# Mutations at the interface of a nanobody and a Photorhabdus gp18-domain protein

The starting design was a nanobody of 121 residues, modelled against the strands and neighbouring loops of a cyanophage baseplate Pam3 plug gp18 domain-containing protein from Photorhabdus. All structures and effects were computed, by comparing predicted interfaces, and none was measured.

Target sequence: MAGIVEIPLSPINQQFDVQLDGINYKMKLIWRDIAGWILDIMTSDSEPIVTGLPLIFGANLLEQYRHLGFNGSLIFYGDINQEKPLRSNLGEEDKLYFITN

Starting nanobody: QWQLVESGGGLVQAGGSLRLSCTASGFTYDINLMGWYRQTAGNEREWVALIFKGGQTQYADSVKGRFTISRDNAKNTVYLQMNSLKPEDTAVYYCTALVRNRVTGESRQYWGQGTPVTVSS

Backbone model:
């Protein structure tokens, strides 16, 4: 089913359940001093699928993982005047979207 | 009440161009992104082009280099300039908008009625 979902985030380290294209996942976000926000994606049983994804603007974060069955693109969008995402902007200025084909 | 009104569809020969427009009105909250999906006969809708509130754009691979999405903030209108059209581009084109409800935090996707585009050989 085609659609766009905003994944609600807050500027804190967090782990939460999320449904993407009808499939349940867990996501974990941790701020790292040098690398910025780092995303892990896990099964609903907390088994790792993709670990260590930096949230960077404008690219499909799952581009290299198309073979893992994600039916869509994960796009991080924010203030284009920032070279790097600010810690405090997560979930407000800087938003994460899943775009299903 | 909210509306998404598309215009600009029609019949065009292969190699030709069309410009689609979509005007948004009546939304209580700011629109986070707008864009275009299309539906060809016998298939599900597929995304075509998206433009985010800050102006960044994303395109489906099948239209990159041929289609351009843009926004007129004063008119709350998005445009899809479709160049070098192919018969495969024949579809009903739907405007869409994603809006976050600031009270509930929930984001919802809204759809226009669609505008048909036919590209003949």
């Amino acid at each position: 089913m085609a659609g766009i979902v905003e994944i609600p985030l807050s500027p804190i380290n967090q782990q939460f359940d999320v449904q993407l294209d009808g499939i349940n996942y867990k996501m974990k976000l941790i701020w790292r001093d040098i690398a910025g926000w780092i995303l892990d994606i896990m099964t609903s049983d907390s088994e790792p699928i993709v670990t260590g994804l930096p949230l960077i603007f404008g690219a499909n974060l799952l581009e290299q993982y198309r073979h893992l069955g994600f039916n869509g693109s994960l796009i991080f969008y924010g203030d284009i005047n920032q070279e790097k995402p600010l810690r405090s902007n997560l979930g407000e200025e800087d938003k994460l979207y899943f775009i299903t084909n | 009440q909210w509306q998404l009104v598309e215009s600009g569809g029609g019949l065009v020969q292969a190699g030709g161009s069309l410009r689609l427009s979509c005007t948004a009105s009546g939304f209580t909250y700011d629109i986070n992104l707008m864009g275009w999906y299309r539906q060809t006969a016998g298939n599900e809708r597929e995304w075509v082009a998206l433009i985010f509130k800050g102006g960044q754009t994303q395109y489906a691979d099948s239209v990159k280099g041929r289609f351009t999405i843009s926004r007129d903030n004063a008119k709350n209108t998005v445009y899809l300039q479709m160049n070098s059209l192919k018969p495969e581009d024949t579809a009903v084109y739907y405007c869409t908008a994603l809006v976050r409800n600031r009270v509930t935090g929930e984001s919802r996707q809204y759809w226009g009625q669609g505008t048909p585009v036919t590209v003949s050989s």

With each chain numbered sequentially, binder Leu33, Trp47, Leu50, Phe52 and Leu98 covered a hydrophobic patch formed by target Ile4, Tyr77, Tyr97 and Ile99. Binder Tyr37 and Gln109 hydrogen-bonded to the backbone of target Gly3 and Ile4, respectively. CDR2 made polar contacts around target Tyr77, while Arg100 and Ser107 of CDR3 engaged target Glu6.

## Lys53→Tyr

Lys53 of CDR2 only grazed target Tyr77. Given tyrosine here, the binder was predicted to bind about as well as before, so the starting design remained the baseline. The ring was similarly marginal to the interface, which probably explains the indifference, although binder Asn32 gained contact with target Lys95.

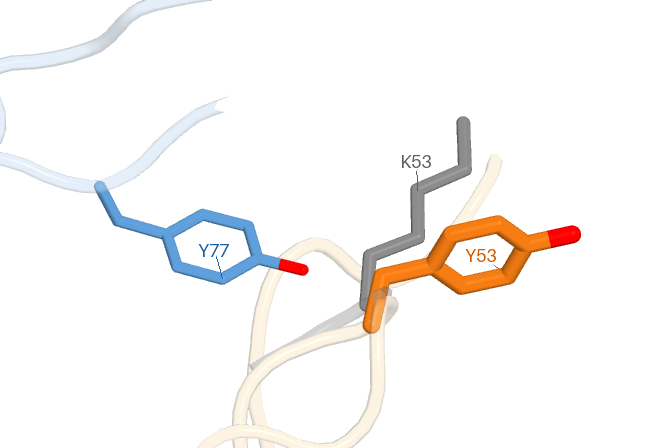
Lys53→Tyr beside target Tyr77, with the old side chain gray, the new one orange and the target blue. Throughout, dashed lines are the polar contacts of just the one model drawn; only those that persist from model to model count as bonds in the text.

## Gln56→Gly

Gln56 of CDR2 hydrogen-bonded to target Tyr77 and lay against it and Ile80. Removing the side chain was predicted to benefit binding, and this mutant became the baseline. Glycine made little contact itself, but binder Gly54 gained a backbone hydrogen bond with target Ile80, binder Gln58 bonded to target Tyr77, and binder Asn32 met target Lys95. A smaller, more flexible residue may have let the loop settle better.

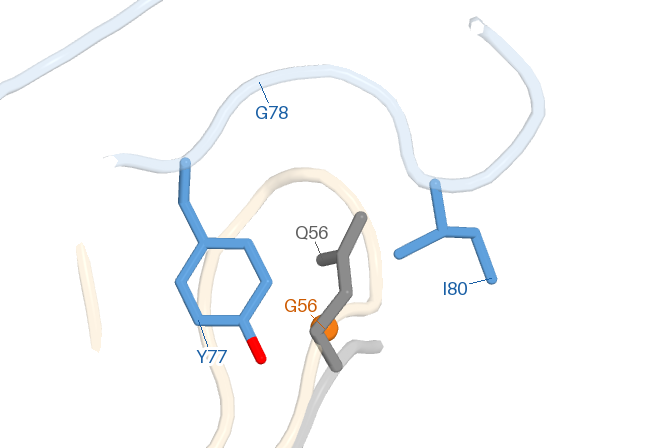
Gln56→Gly near target Tyr77, Gly78 and Ile80.

## Asn32→Ile + Gln109→Tyr

Asn32 of CDR1 hydrogen-bonded to target Glu6 and touched Lys95, while Gln109 of CDR3 lay along target Ile4 and bonded to its backbone. Compared with the baseline, the pair was predicted to reduce affinity sharply. No reliable pose emerged. Loss of either amide's hydrogen bond could have contributed.

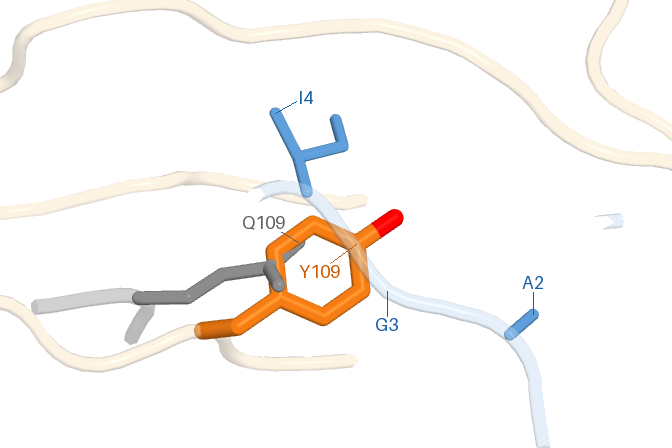
Gln109→Tyr near target Ala2, Gly3 and Ile4.

## Asn32→Phe + Ser107→Asn

Binder Asn32 and Ser107 both hydrogen-bonded to target Glu6. For this mutant, predicted binding strength fell greatly, and the nanobody could not be placed with confidence. Larger side chains may have disrupted the polar arrangement around that glutamate.

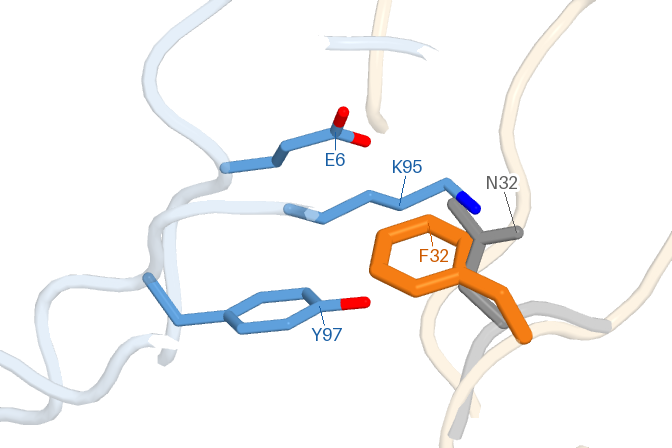
Asn32→Phe, overlaid on the earlier pose, near target Glu6, Lys95 and Tyr97.

## Gly54→Ile + Gly105→Tyr

Gly54 of CDR2 shared a backbone hydrogen bond with target Ile80, and Gly105 of CDR3 brushed target Pro8. With both replaced, the binder was expected to bind worse. Ile54 rested on target Gly78 and Ile80 without that bond, and Tyr105 found no stable partner. Either loop may have depended on glycine's conformational freedom.

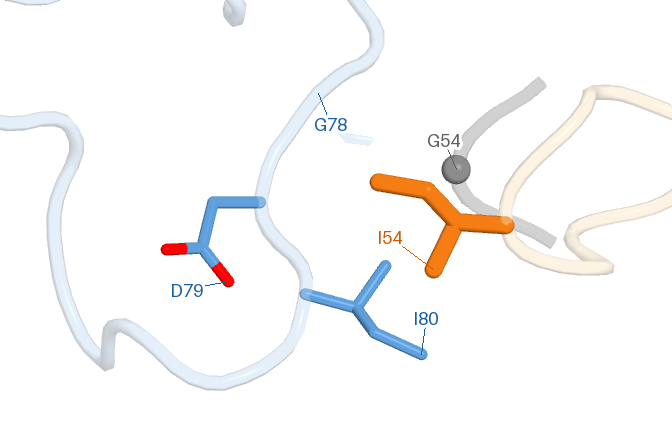
Gly54→Ile near target Gly78, Asp79 and Ile80.

## Gly56→Gln + Val103→Ala

Binder Gly56 lightly touched target Tyr77 and Ile80, whereas Val103 of CDR3 had no consistent contact. The mutations were predicted to be detrimental to binding. The restored glutamine leaned on target Tyr77, Ala103 stayed unengaged, and binder Gly54 lost its bond to target Ile80. This was consistent with the earlier preference for glycine, though the alanine may also have mattered.

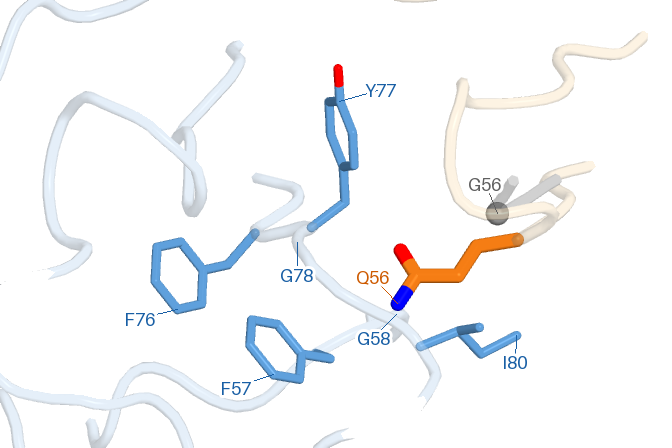
Gly56→Gln near target Gly58, Tyr77, Gly78 and Ile80.

## Asp30→Glu + Leu50→Tyr

Asp30 of CDR1 made no lasting contact, while Leu50 of CDR2 sat on target Ile4 and Ile99. The pair was predicted to enhance affinity and became the baseline. Tyr50 kept the leucine's partners, and Glu30 remained uninvolved. Binder Phe52 reached target Ile4, binder Tyr37 shifted its packing from target Ile4 to Gly3, and binder Gly54 lost its bond to target Ile80. Repacking of the hydrophobic patch may have helped, but neither mutation was tested alone.

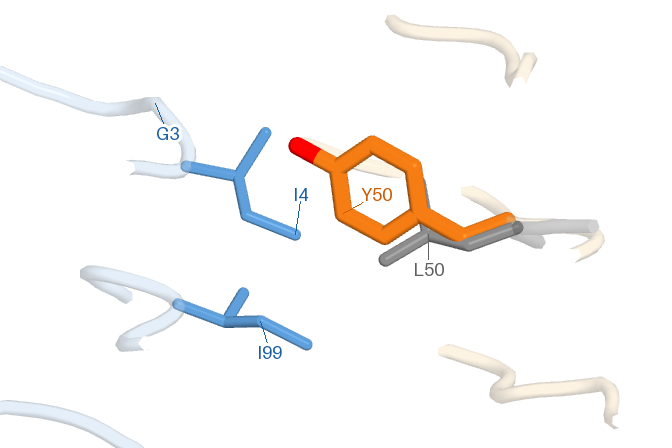
Leu50→Tyr near target Gly3, Ile4 and Ile99.

## Gln58→Glu

Gln58 of CDR2 touched target Ile75 and hydrogen-bonded to target Tyr77 and the backbone of target Gly58. With glutamate, computed binding strength dropped steeply, leaving no dependable pose. Glutamate has nearly the same shape but is charged and cannot donate a hydrogen bond, so it probably suited the nearby target backbone poorly.

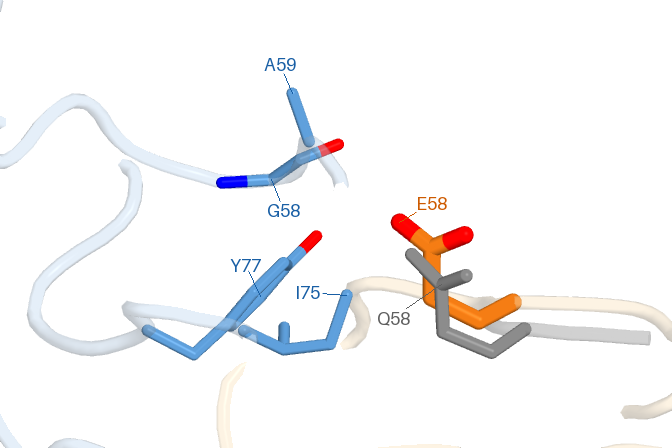
Gln58→Glu near target Gly58, Ala59, Ile75 and Tyr77.

## Leu33→Ile

Leu33 of CDR1 rested on target Ile4 and Tyr97. Given its isomer, the binder was expected to bind worse. Ile33 retained both partners, but binder Asn32 lost contact with target Lys95, suggesting that the altered shape displaced the neighbouring part of the loop.

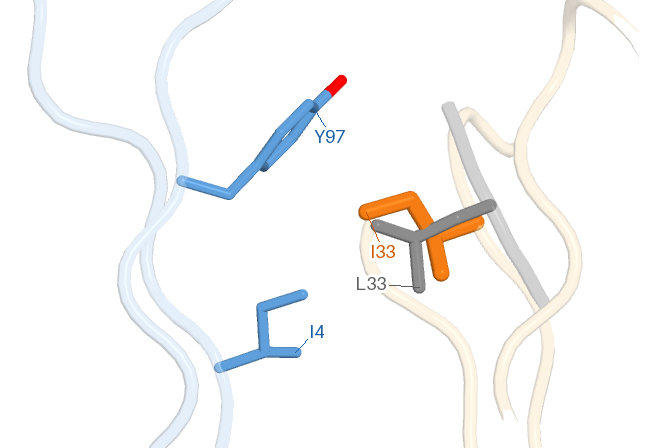
Leu33→Ile near target Ile4 and Tyr97.

## Gly56→Thr + Leu98→Tyr

Binder Gly56 skimmed target Tyr77, and Leu98 of CDR3 lay against target Ile4 and Tyr97. These mutations were predicted to be highly detrimental, and no trustworthy arrangement resulted. Both added bulk, so crowding at either site was plausible.

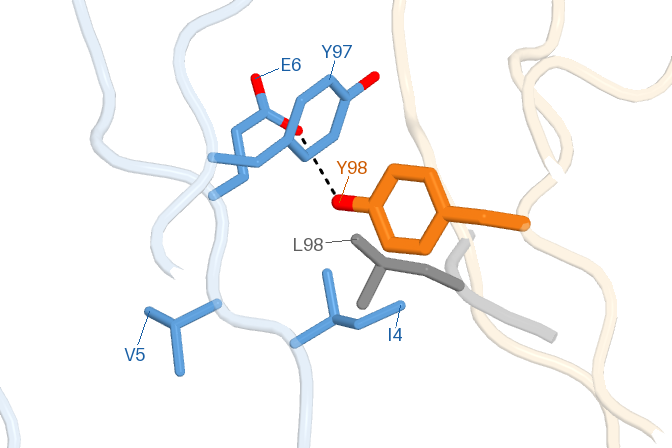
Leu98→Tyr near target Ile4, Val5, Glu6 and Tyr97.

## Leu33→Ile + Gln58→Glu

Binder Leu33 contacted target Ile4 and Tyr97, and binder Gln58 engaged target Gly58, Ile75 and Tyr77. Together the mutations were predicted to reduce affinity greatly. The pose was uncertain, with no sign that either individually unfavorable change compensated for the other.

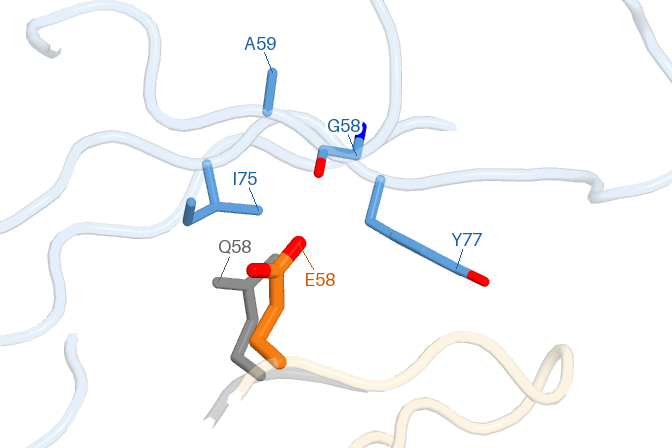
Gln58→Glu beside target Gly58, Ala59, Ile75 and Tyr77.

## Tyr50→Leu + Gln58→Glu

Binder Tyr50 covered target Ile4 and Ile99, while binder Gln58 bridged target Gly58 and Tyr77. For this mutant, modelled binding strength shrank. Leu50 kept the tyrosine's partners, and Glu58 contacted target Ile75 and bonded to Tyr77, but no longer to the backbone of target Gly58. Binder Trp47 and Gly54 gained backbone bonds to target Asn101 and Ile80, while binder Phe52 left target Ile4. The penalty was milder than for Gln58→Glu alone, perhaps because leucine left room to adjust.

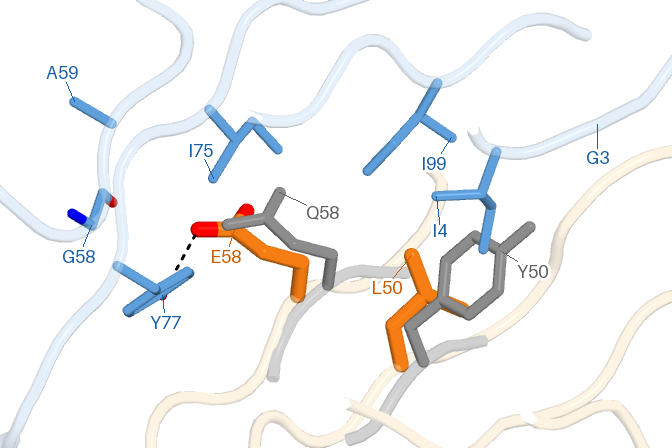
Tyr50→Leu + Gln58→Glu near target Ile4, Gly58, Ile75, Tyr77 and Ile99.

## Leu33→Ile + Val103→Ala

Binder Leu33 sat on target Ile4 and Tyr97, while binder Val103 had no regular partner. With both mutations, the binder was expected to bind less well. Ile33 retained only target Tyr97, and Ala103 added no contact. Binder Asn32 again left target Lys95, pointing to the disturbance seen with isoleucine alone.

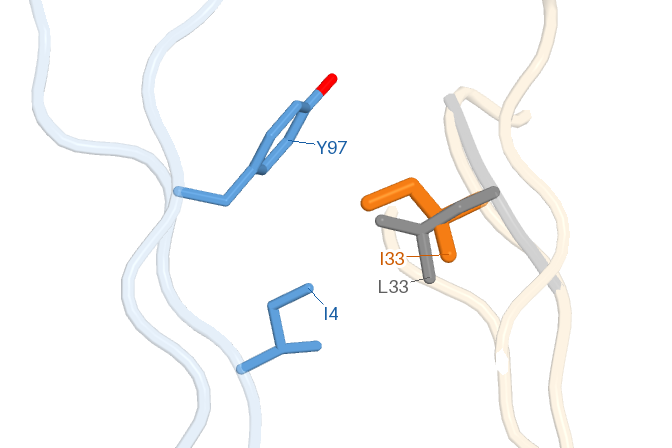
Leu33→Ile beside target Ile4 and Tyr97.

## Asn32→Gln + Arg100→Leu

Binder Arg100 formed a salt bridge with target Glu6 and bonded to the backbone of target Gly91. Like binder Asn32, it also lay against target Lys95, despite their shared positive charge in the arginine's case. The pair was predicted to be severely detrimental and gave no credible pose. Leucine's inability to make polar contacts was a likely contributor.

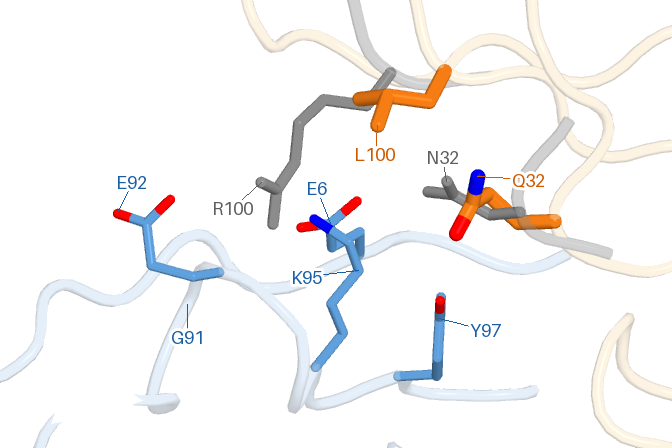
Asn32→Gln + Arg100→Leu near target Glu6, Gly91, Glu92, Lys95 and Tyr97.

## Leu33→Val + Tyr50→Leu

Binder Leu33 and Tyr50 shared target Ile4 and also touched target Tyr97 and Ile99, respectively. The smaller pair was predicted to enhance affinity and became the baseline. Val33 kept both partners, while Leu50 kept only Ile99. Unlike isoleucine, valine left binder Asn32 against target Lys95, so β-branching alone seemed not to be the earlier obstacle. A less crowded fit was possible, but the contacts did not clearly explain the gain or assign it to either mutation.

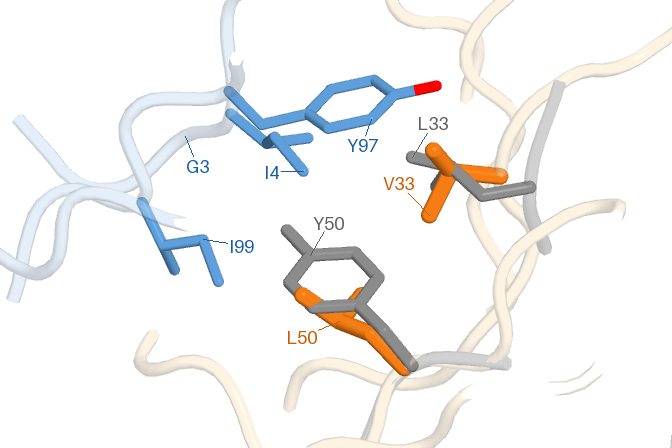
Leu33→Val + Tyr50→Leu near target Gly3, Ile4, Tyr97 and Ile99.

## Gly54→Asp + Ser107→Met

Binder Gly54 lay at the fringe of target Gly78 and Asp79, and binder Ser107 hydrogen-bonded to target Glu6. Predicted binding strength fell greatly for this mutant. Asp54 met target Gly78 and Ile80, while Met107 scarcely reached Glu6. The framework gained contacts with target Thr100 and Asn101, but packing was lost at target Gly3, Ile4 and Lys95. The missing hydroxyl, or repulsion from target Asp79, may have shifted the binder.

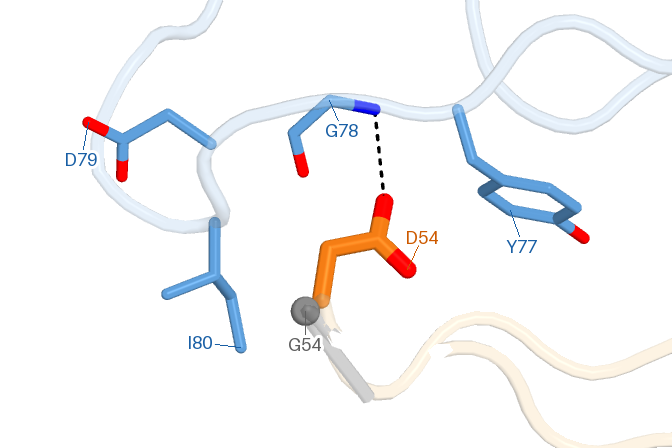
Gly54→Asp near target Tyr77, Gly78, Asp79 and Ile80.

## Asn32→Trp + Val33→Phe

Binder Asn32 touched target Lys95, and binder Val33 touched target Ile4 and Tyr97. Given aromatic residues at both positions, the binder was expected to bind far worse. Its placement became unreliable, possibly because adjacent rings could not fit between CDR1 and the target's strands.

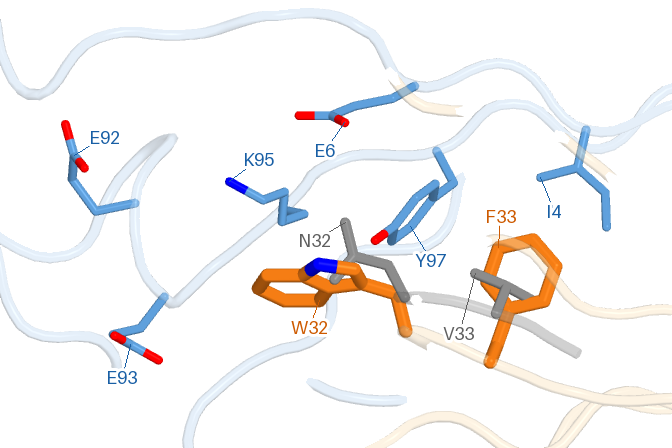
Asn32→Trp + Val33→Phe near target Ile4, Glu6, Lys95 and Tyr97.

## Arg100→Gln

Binder Arg100 paired with target Glu6 and bonded to the Gly91 backbone, close to the positive target Lys95. Glutamine was predicted to be strongly detrimental to binding. It hydrogen-bonded to target Glu6 and Lys95, and binder Asn32 also bonded to that glutamate. At target Ile4, binder Tyr37 and Leu50 replaced Val33 and Phe52. Arginine's salt bridge and reach apparently outweighed any repulsion from the lysine.

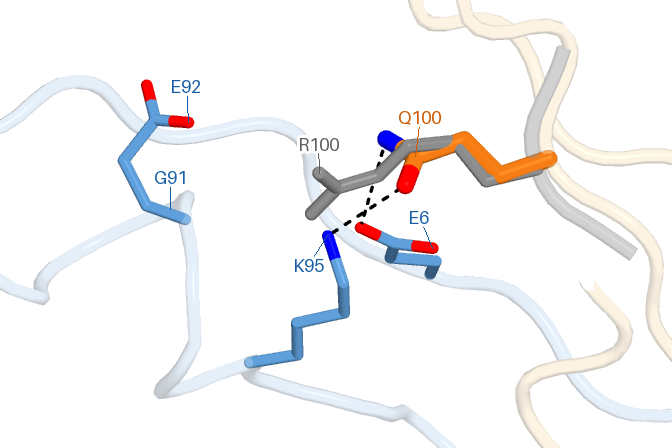
Arg100→Gln near target Glu6, Gly91, Glu92 and Lys95.

## Asp30→Glu + Leu33→Val + Gln56→Gly

The best design carried these three mutations, with position 50 back at leucine. Its interface was modelled confidently, and it was predicted to bind far better than the start.

Final nanobody: QWQLVESGGGLVQAGGSLRLSCTASGFTYEINVMGWYRQTAGNEREWVALIFKGGGTQYADSVKGRFTISRDNAKNTVYLQMNSLKPEDTAVYYCTALVRNRVTGESRQYWGQGTPVTVSS

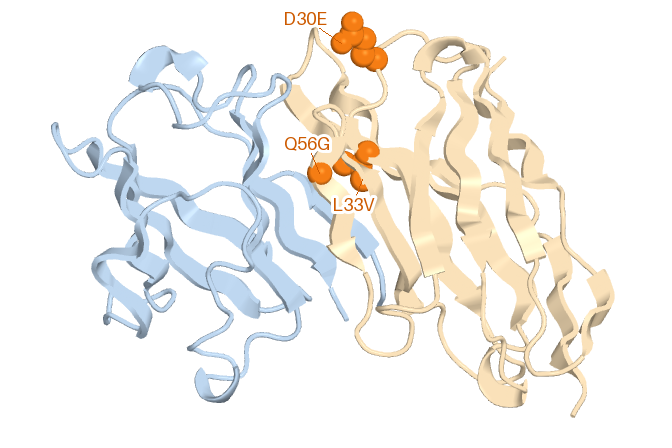
The final complex, with the target pale blue, the binder pale orange and side chains differing from the start as orange spheres.

The predictions favored a hydrophobic centre over target Ile4, Tyr97 and Ile99, supplied by binder Val33, Trp47, Leu50, Phe52 and Leu98. Position 50 accommodated leucine or tyrosine, whereas isoleucine at 33 was disfavored. Around this centre, single mutations supported arginine at 100 facing target Glu6, a neutral amide at 58 facing target Gly58 and Tyr77, and glycine at 56.

Binder Tyr37, Ser107 and Gln109 supplied further hydrogen bonds, and Lys53 formed a salt bridge with target Asp79, although the individual worth of these contacts was not established. The predictions argued against an acid at binder position 58 and against losing the arginine at 100. Less certainly, because the evidence came from paired mutations, they also disfavored added bulk at 32, 33, 54, 98, 107 and 109.